A tryptophan on one strand of the target, a VOC family protein from Histidinibacterium, anchors a hydrophobic patch bordered by charged side chains. The binder facing it is a 64-residue minibinder with two helices joined by a loop.

Target sequence: MSPAAQDSSAPAWMAPGRSRVSTFLVCDSPIEVAGFAKTVFGAEERRAPLFRSDGRLWNLELALGEHTIMLGEATDGMRRPGFVYVHVPDADATYRAALDAGGRPVMEPEDRFYGDRDGGVEDIGGNWWWIASHRETLDDGEIEARAADFEAEGQPS

Starting binder sequence: MSEAEREIERLEAALAIVEEKMAELRAQLSGKGLGRISDKFWEKYLPLHEAWTDYRRRIRELRQ

Every structure here is computed, and every gain, loss or tie is an estimate rather than a measurement. Each variant is made from the parent sequence, the best design up to that point, and compared with it.

## Variant 1: R36M

In the binder's loop, R36 rests against target F150 and G154 and hydrogen-bonds to the F150 backbone. If tested, R36M should come out about level with the parent sequence, which stays. Methionine keeps only the packing on F150, suggesting that the arginine's hydrogen bond adds little.

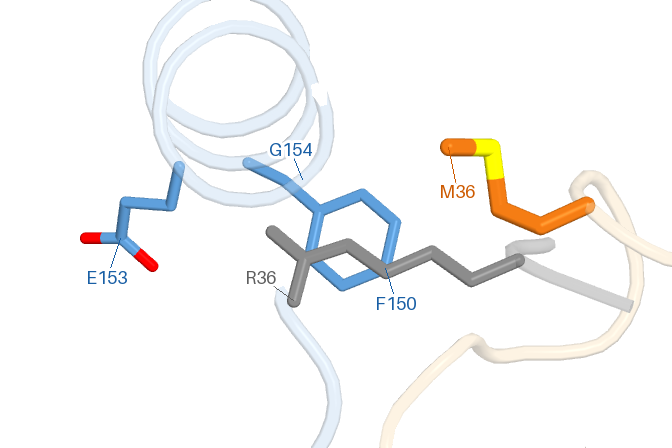
R36M near target F150, E153 and G154, with the old side chain gray, the new one orange and the target's residues blue. In every panel, a dashed line is a polar contact in that particular model; some don't hold up in repeat predictions, and the text doesn't count them.

## Variant 2: R57E

R57, on the binder's second helix, forms a salt bridge with target D76 but lies near the positive target R79. As modeled, R57E leaves binding essentially unaffected and is not kept. Glutamate pairs with R79 and approaches D76, apparently exchanging one attraction and one repulsion for another of each.

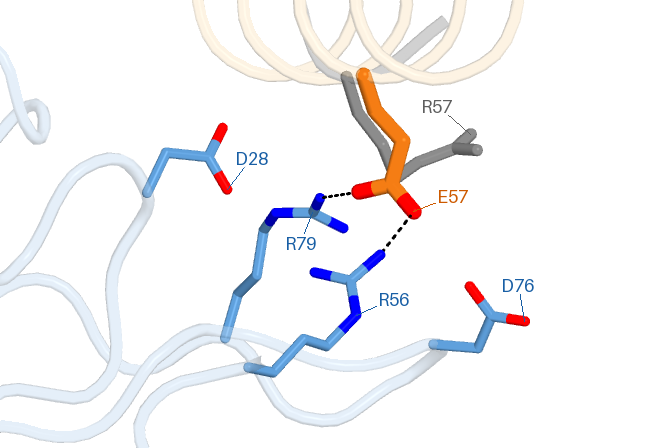
R57E with target D28, D76 and R79.

## Variant 3: L34P

Loop residue L34 lies against target F83 and W130. The prediction for L34P is much better binding, and it becomes the parent sequence. Proline keeps both contacts and reaches target Y85, while binder I37 shifts from target M107 onto F83 and W128. Proline restricts the backbone, so it may hold the loop in a shape that suits this aromatic surface.

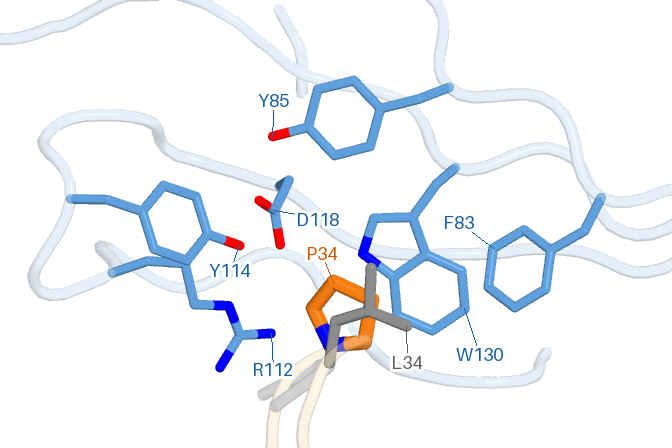
L34P among target F83, Y85 and W130.

## Variant 4: P34L/Y45H/R56Y

Binder P34 sits on the aromatic patch. On the second helix, Y45 touches target W128 and hydrogen-bonds to E122, while R56 bonds to target S29 and the I124 backbone. For this variant, predicted affinity declines steeply, and it is discarded. No reliable binding arrangement emerges. Shortening Y45 and replacing R56 could break their hydrogen bonds, but the substitutions cannot be judged separately.

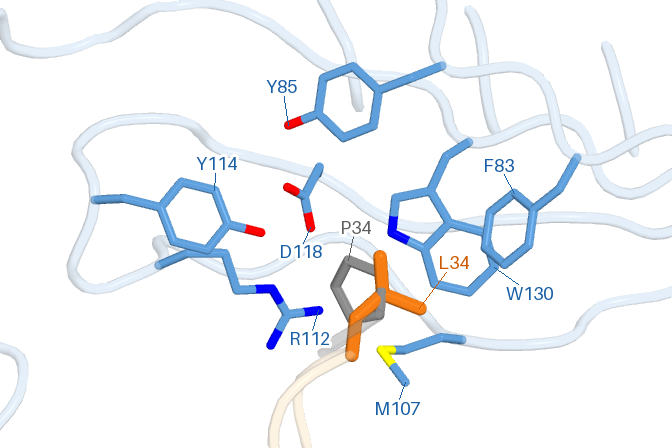
P34L with target F83, Y85 and W130.

## Variant 5: S30L/T53Q

Loop residue S30 grazes target M107, and T53 on the second helix fits against target D28 and R79. This is probably a far worse binder, so the parent sequence stands. The model cannot place it with confidence. Both new side chains are larger, and either might crowd the interface.

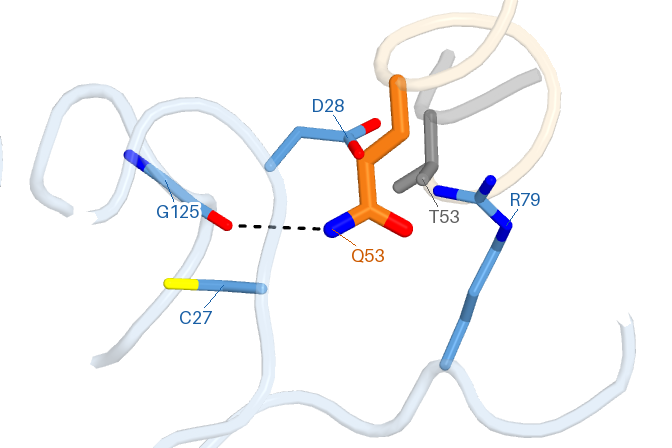
T53Q beside target D28 and R79.

## Variant 6: S38H/W42R/Y45V

Binder S38 makes no lasting contact, whereas W42 covers target F83 and W128, and Y45 meets W128 and E122. With these substitutions introduced, computed affinity falls sharply, and none is kept. The binder's position becomes uncertain. Removing two aromatic rings and putting a charge on a hydrophobic patch is a plausible cause.

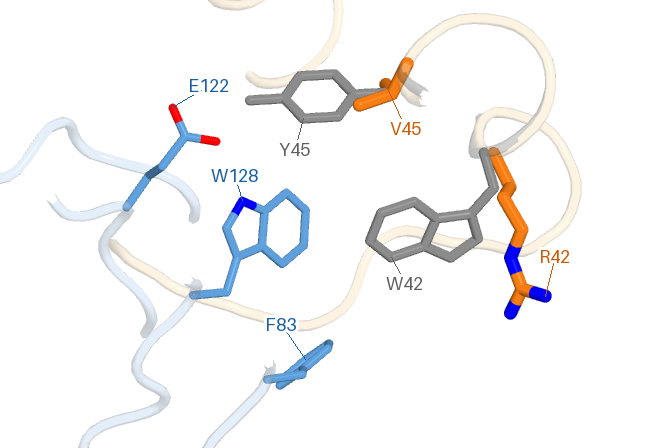
W42R and Y45V, overlaid on the earlier design's pose, with target F83, E122 and W128.

## Variant 7: K40E/T53S

On the binder's second helix, K40 has no regular partner, and T53 lies against target D28 and R79. If tested, K40E/T53S should come out ahead, and it becomes the parent sequence. S53 hydrogen-bonds to both D28 and R79, and R79 also gains a hydrogen bond from binder H49 and a salt bridge with binder E50. Dropping threonine's methyl group may let this network settle, though E40 could contribute through overall charge without touching the target.

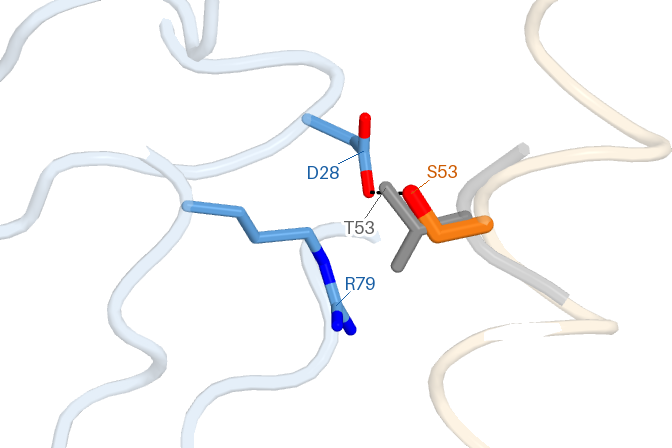
T53S with target D28 and R79.

## Variant 8: L29R/W52E

Binder L29 brushes target V106, M107 and W128, while W52 on the second helix lies across the target loop of I124, G125 and G126. As modeled, the pair severely impairs binding and is dropped. No dependable complex is found. Glycines expose backbone that a flat ring covers well, so losing W52 may be costly, as may placing a charge at position 29.

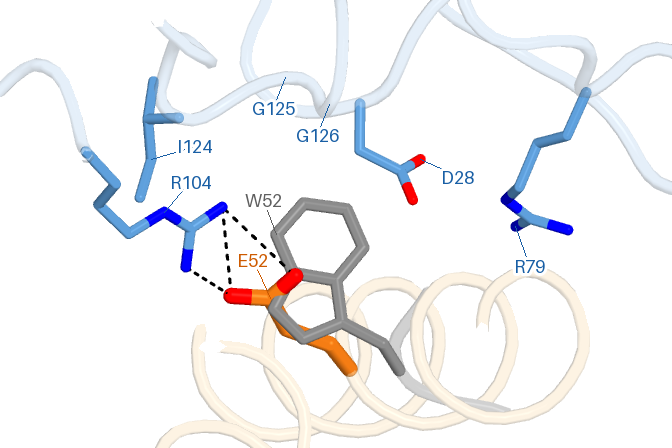
W52E near target I124, G125 and G126.

## Variant 9: M22K/P34A/R60A

M22, on the binder's first helix, just reaches target E122. Binder P34 contacts target F83 and W130, and R60 lightly touches target D28 and S29. The predicted verdict is much worse, leaving the parent sequence in place. The variant has no trustworthy docked position. Alanine offers the aromatic patch less surface, but any of the substitutions could be responsible.

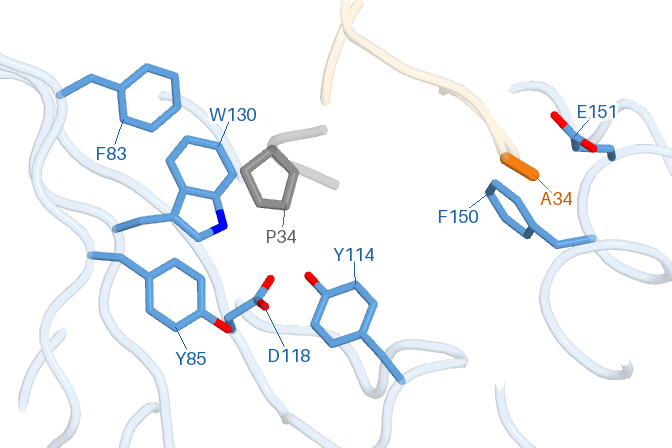
P34A, overlaid on the earlier design's pose, near target F83, Y85 and W130.

## Variant 10: R60D

Near the end of the binder's second helix, R60 sits at the fringe of target D28 and S29. For R60D, predicted affinity declines heavily, and arginine stays. Aspartate finds no steady partner, and binder Y45 loses target W128 while binder H49 loses its bond to target R79. A negative charge near D28 may push the helix out of position.

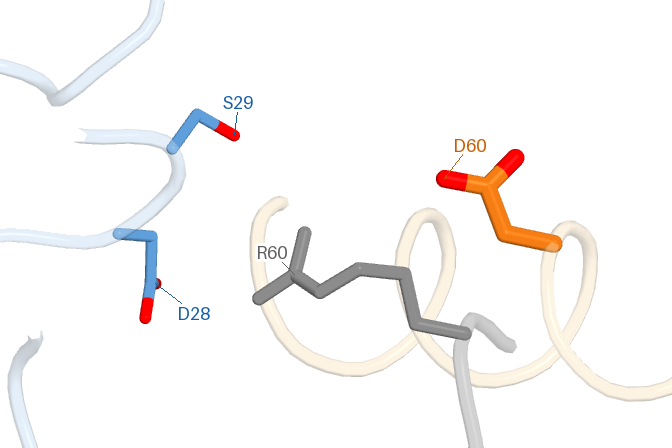
R60D near target D28 and S29.

## Variant 11: F41H

F41, early in the binder's second helix, rests on target W128. F41H is probably a much weaker binder and is set aside. Histidine hardly reaches W128, and binder H49 and E50 lose their links to target R79. A smaller, more polar ring seems a poor cover for the tryptophan.

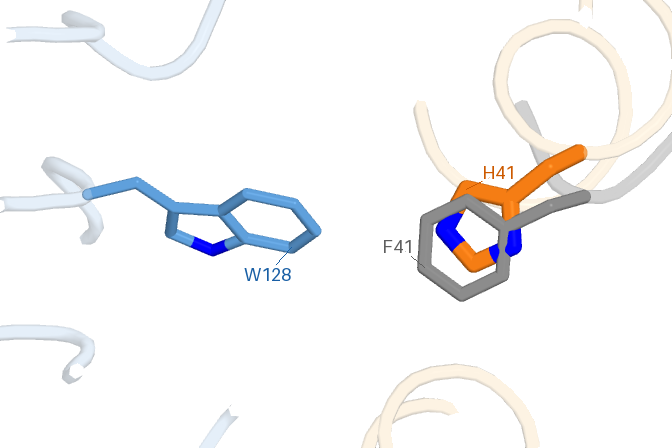
F41H beside target W128.

## Variant 12: S30A

Binder S30 makes only glancing contact with target M107. With S30A introduced, computed affinity drops steeply, so serine remains. Alanine has no stable contact and the rest of the interface is unchanged, so the contacts do not explain a loss this large.

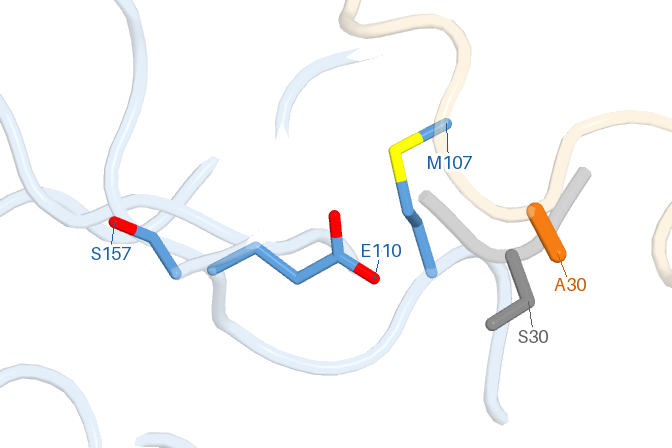
S30A near target M107 and E110.

## Variant 13: P34L/R36K/Y55L

Binder P34 touches target F83 and W130, R36 touches target F150, and Y55 has no lasting partner. If tested, this variant should roughly match the parent sequence, which is retained. L34 covers the same rings, and K36 lies on F150 and bonds to its backbone. Proline's earlier advantage may depend on context, or the other substitutions may offset its loss.

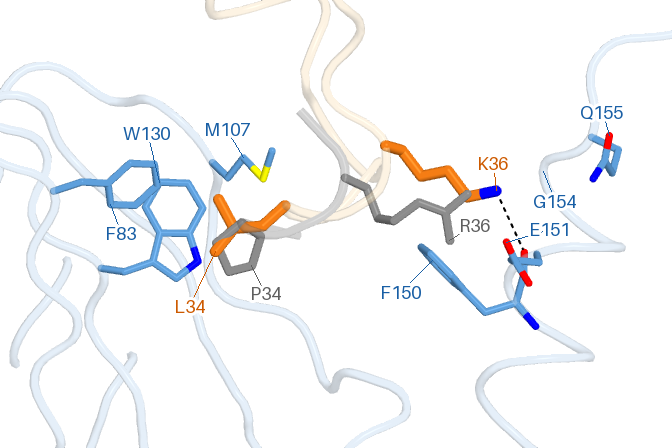
P34L and R36K with target F83, W130 and F150.

## Variant 14: S30D/R36Y/L46N

Binder S30 skims target M107, R36 leans on target F150, and L46 on the second helix has no consistent contact. As modeled, the combination enhances binding and becomes the parent sequence. Y36 sits against F150, while D30 and N46 have no steady partners. In the loop, binder L29 now meets target M107, K32 meets F150, and the G31 backbone hydrogen-bonds to target R112. A better-seated loop is a likely reason, though no single substitution can be credited.

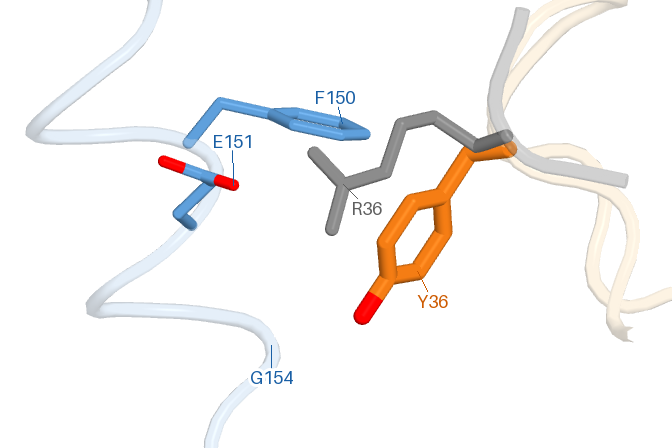
R36Y with target F150, E151 and G154.

## Variant 15: S53E

Binder S53 hydrogen-bonds to target D28 and R79. The forecast for S53E is far worse, and it is not adopted. Glutamate forms a salt bridge with R79, but the serine's bonds vanish, as do those from binder H49 to target R79 and E122. A long acidic side chain beside D28 probably disrupts more than the new bridge repays.

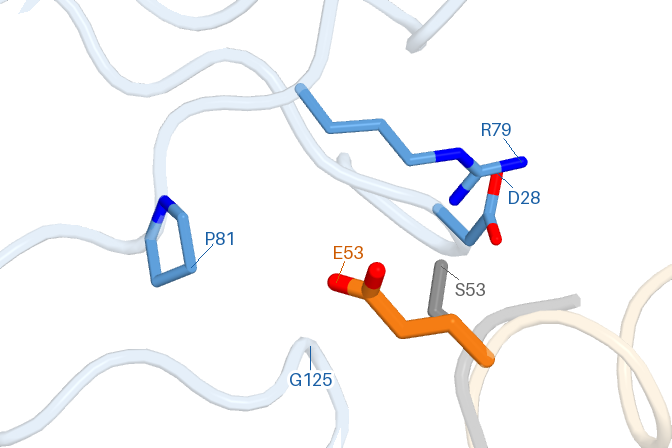
S53E with target D28 and R79.

## Variant 16: R26D

R26, on the binder's first helix, lies along target R104 and V106, hydrogen-bonds to the P105 backbone and forms a salt bridge with E122. For R26D, predicted affinity declines drastically, and the parent sequence stands. No convincing complex is obtained. Although aspartate might seem to suit R104, it is probably too short to replace these contacts and would repel E122.

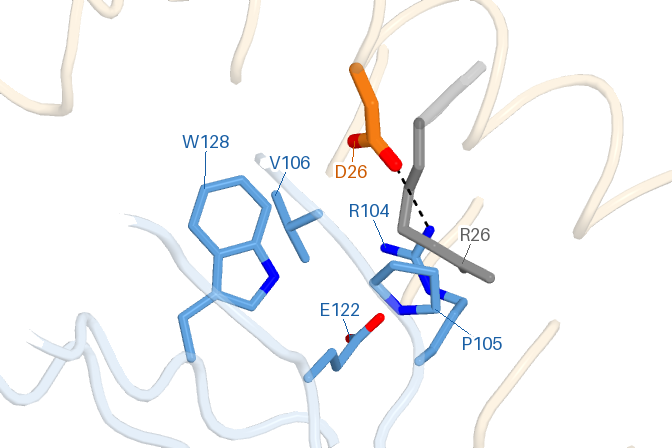
R26D among target R104, P105, V106 and E122.

## Variant 17: R26L/R57F

Binder R26 links target P105 and E122, while R57 now forms salt bridges with target D28 and D76 and touches T75. This is probably a much poorer binder, and it is discarded. L26 contacts target R104, V106 and W128, and F57 lies against D76, but both arginines' polar bonds are gone and the network around target R79 unravels. Hydrophobic contact apparently cannot replace them.

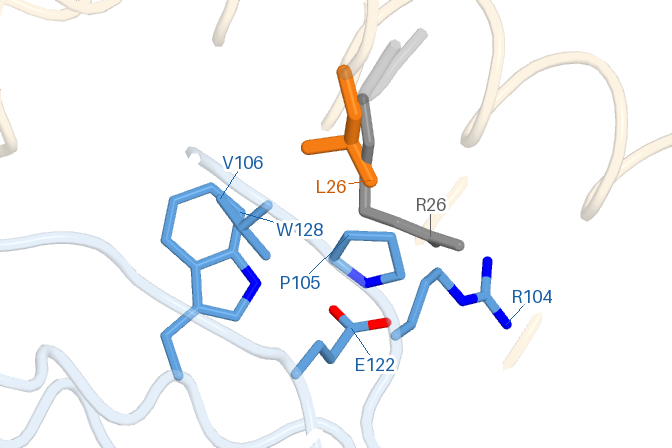
R26L with target R104, V106, E122 and W128.

## Variant 18: R57A

Binder R57 spans the acidic target residues D28 and D76. With R57A introduced, computed affinity falls a long way, so arginine is kept. Alanine only grazes target R79, and both salt bridges disappear. Unlike the glutamate tolerated in the starting design, it offers no substitute charge pairing, which may explain the difference.

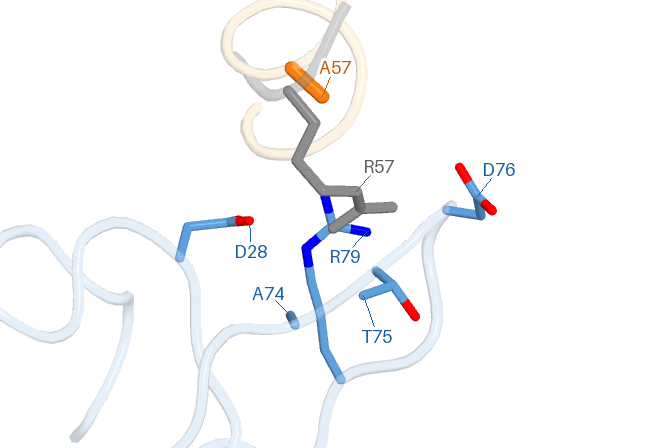
R57A with target D28, T75, D76 and R79.

## The resulting design

The best design is variant 14, carrying S30D/L34P/R36Y/K40E/L46N/T53S. It is predicted to bind far better than the start, with a confidently modeled interface.

Final binder sequence: MSEAEREIERLEAALAIVEEKMAELRAQLDGKGPGYISDEFWEKYNPLHEAWSDYRRRIRELRQ

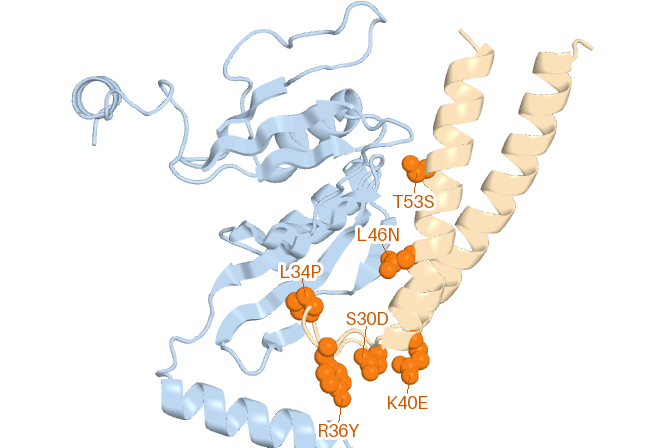
The final complex, with the target pale blue, the binder pale orange and the side chains that differ from the start as orange spheres.

## What this target wants

The predictions favor aromatic cover for the central patch. Binder F41, W42 and Y45 surround target W128, and W52 covers the target's I124–G126 loop. Of these, only F41 is varied alone. In the binder's loop, proline at 34 suits target F83 and W130, though leucine can serve in some contexts. Position 36 accepts several side chains able to lie against target F150.

At the polar borders, the predictions favor arginine at binder 26 for target P105 and E122, and arginine at 57 for target D28 and D76. They also favor a small hydroxyl side chain at 53, which joins binder H49 and E50 around target R79.

The changes predicted to be costly include acidic residues at binder 26, 53 or 60, histidine at 41, alanine at 30 or 57, and combinations that strip aromatic rings from the central patch.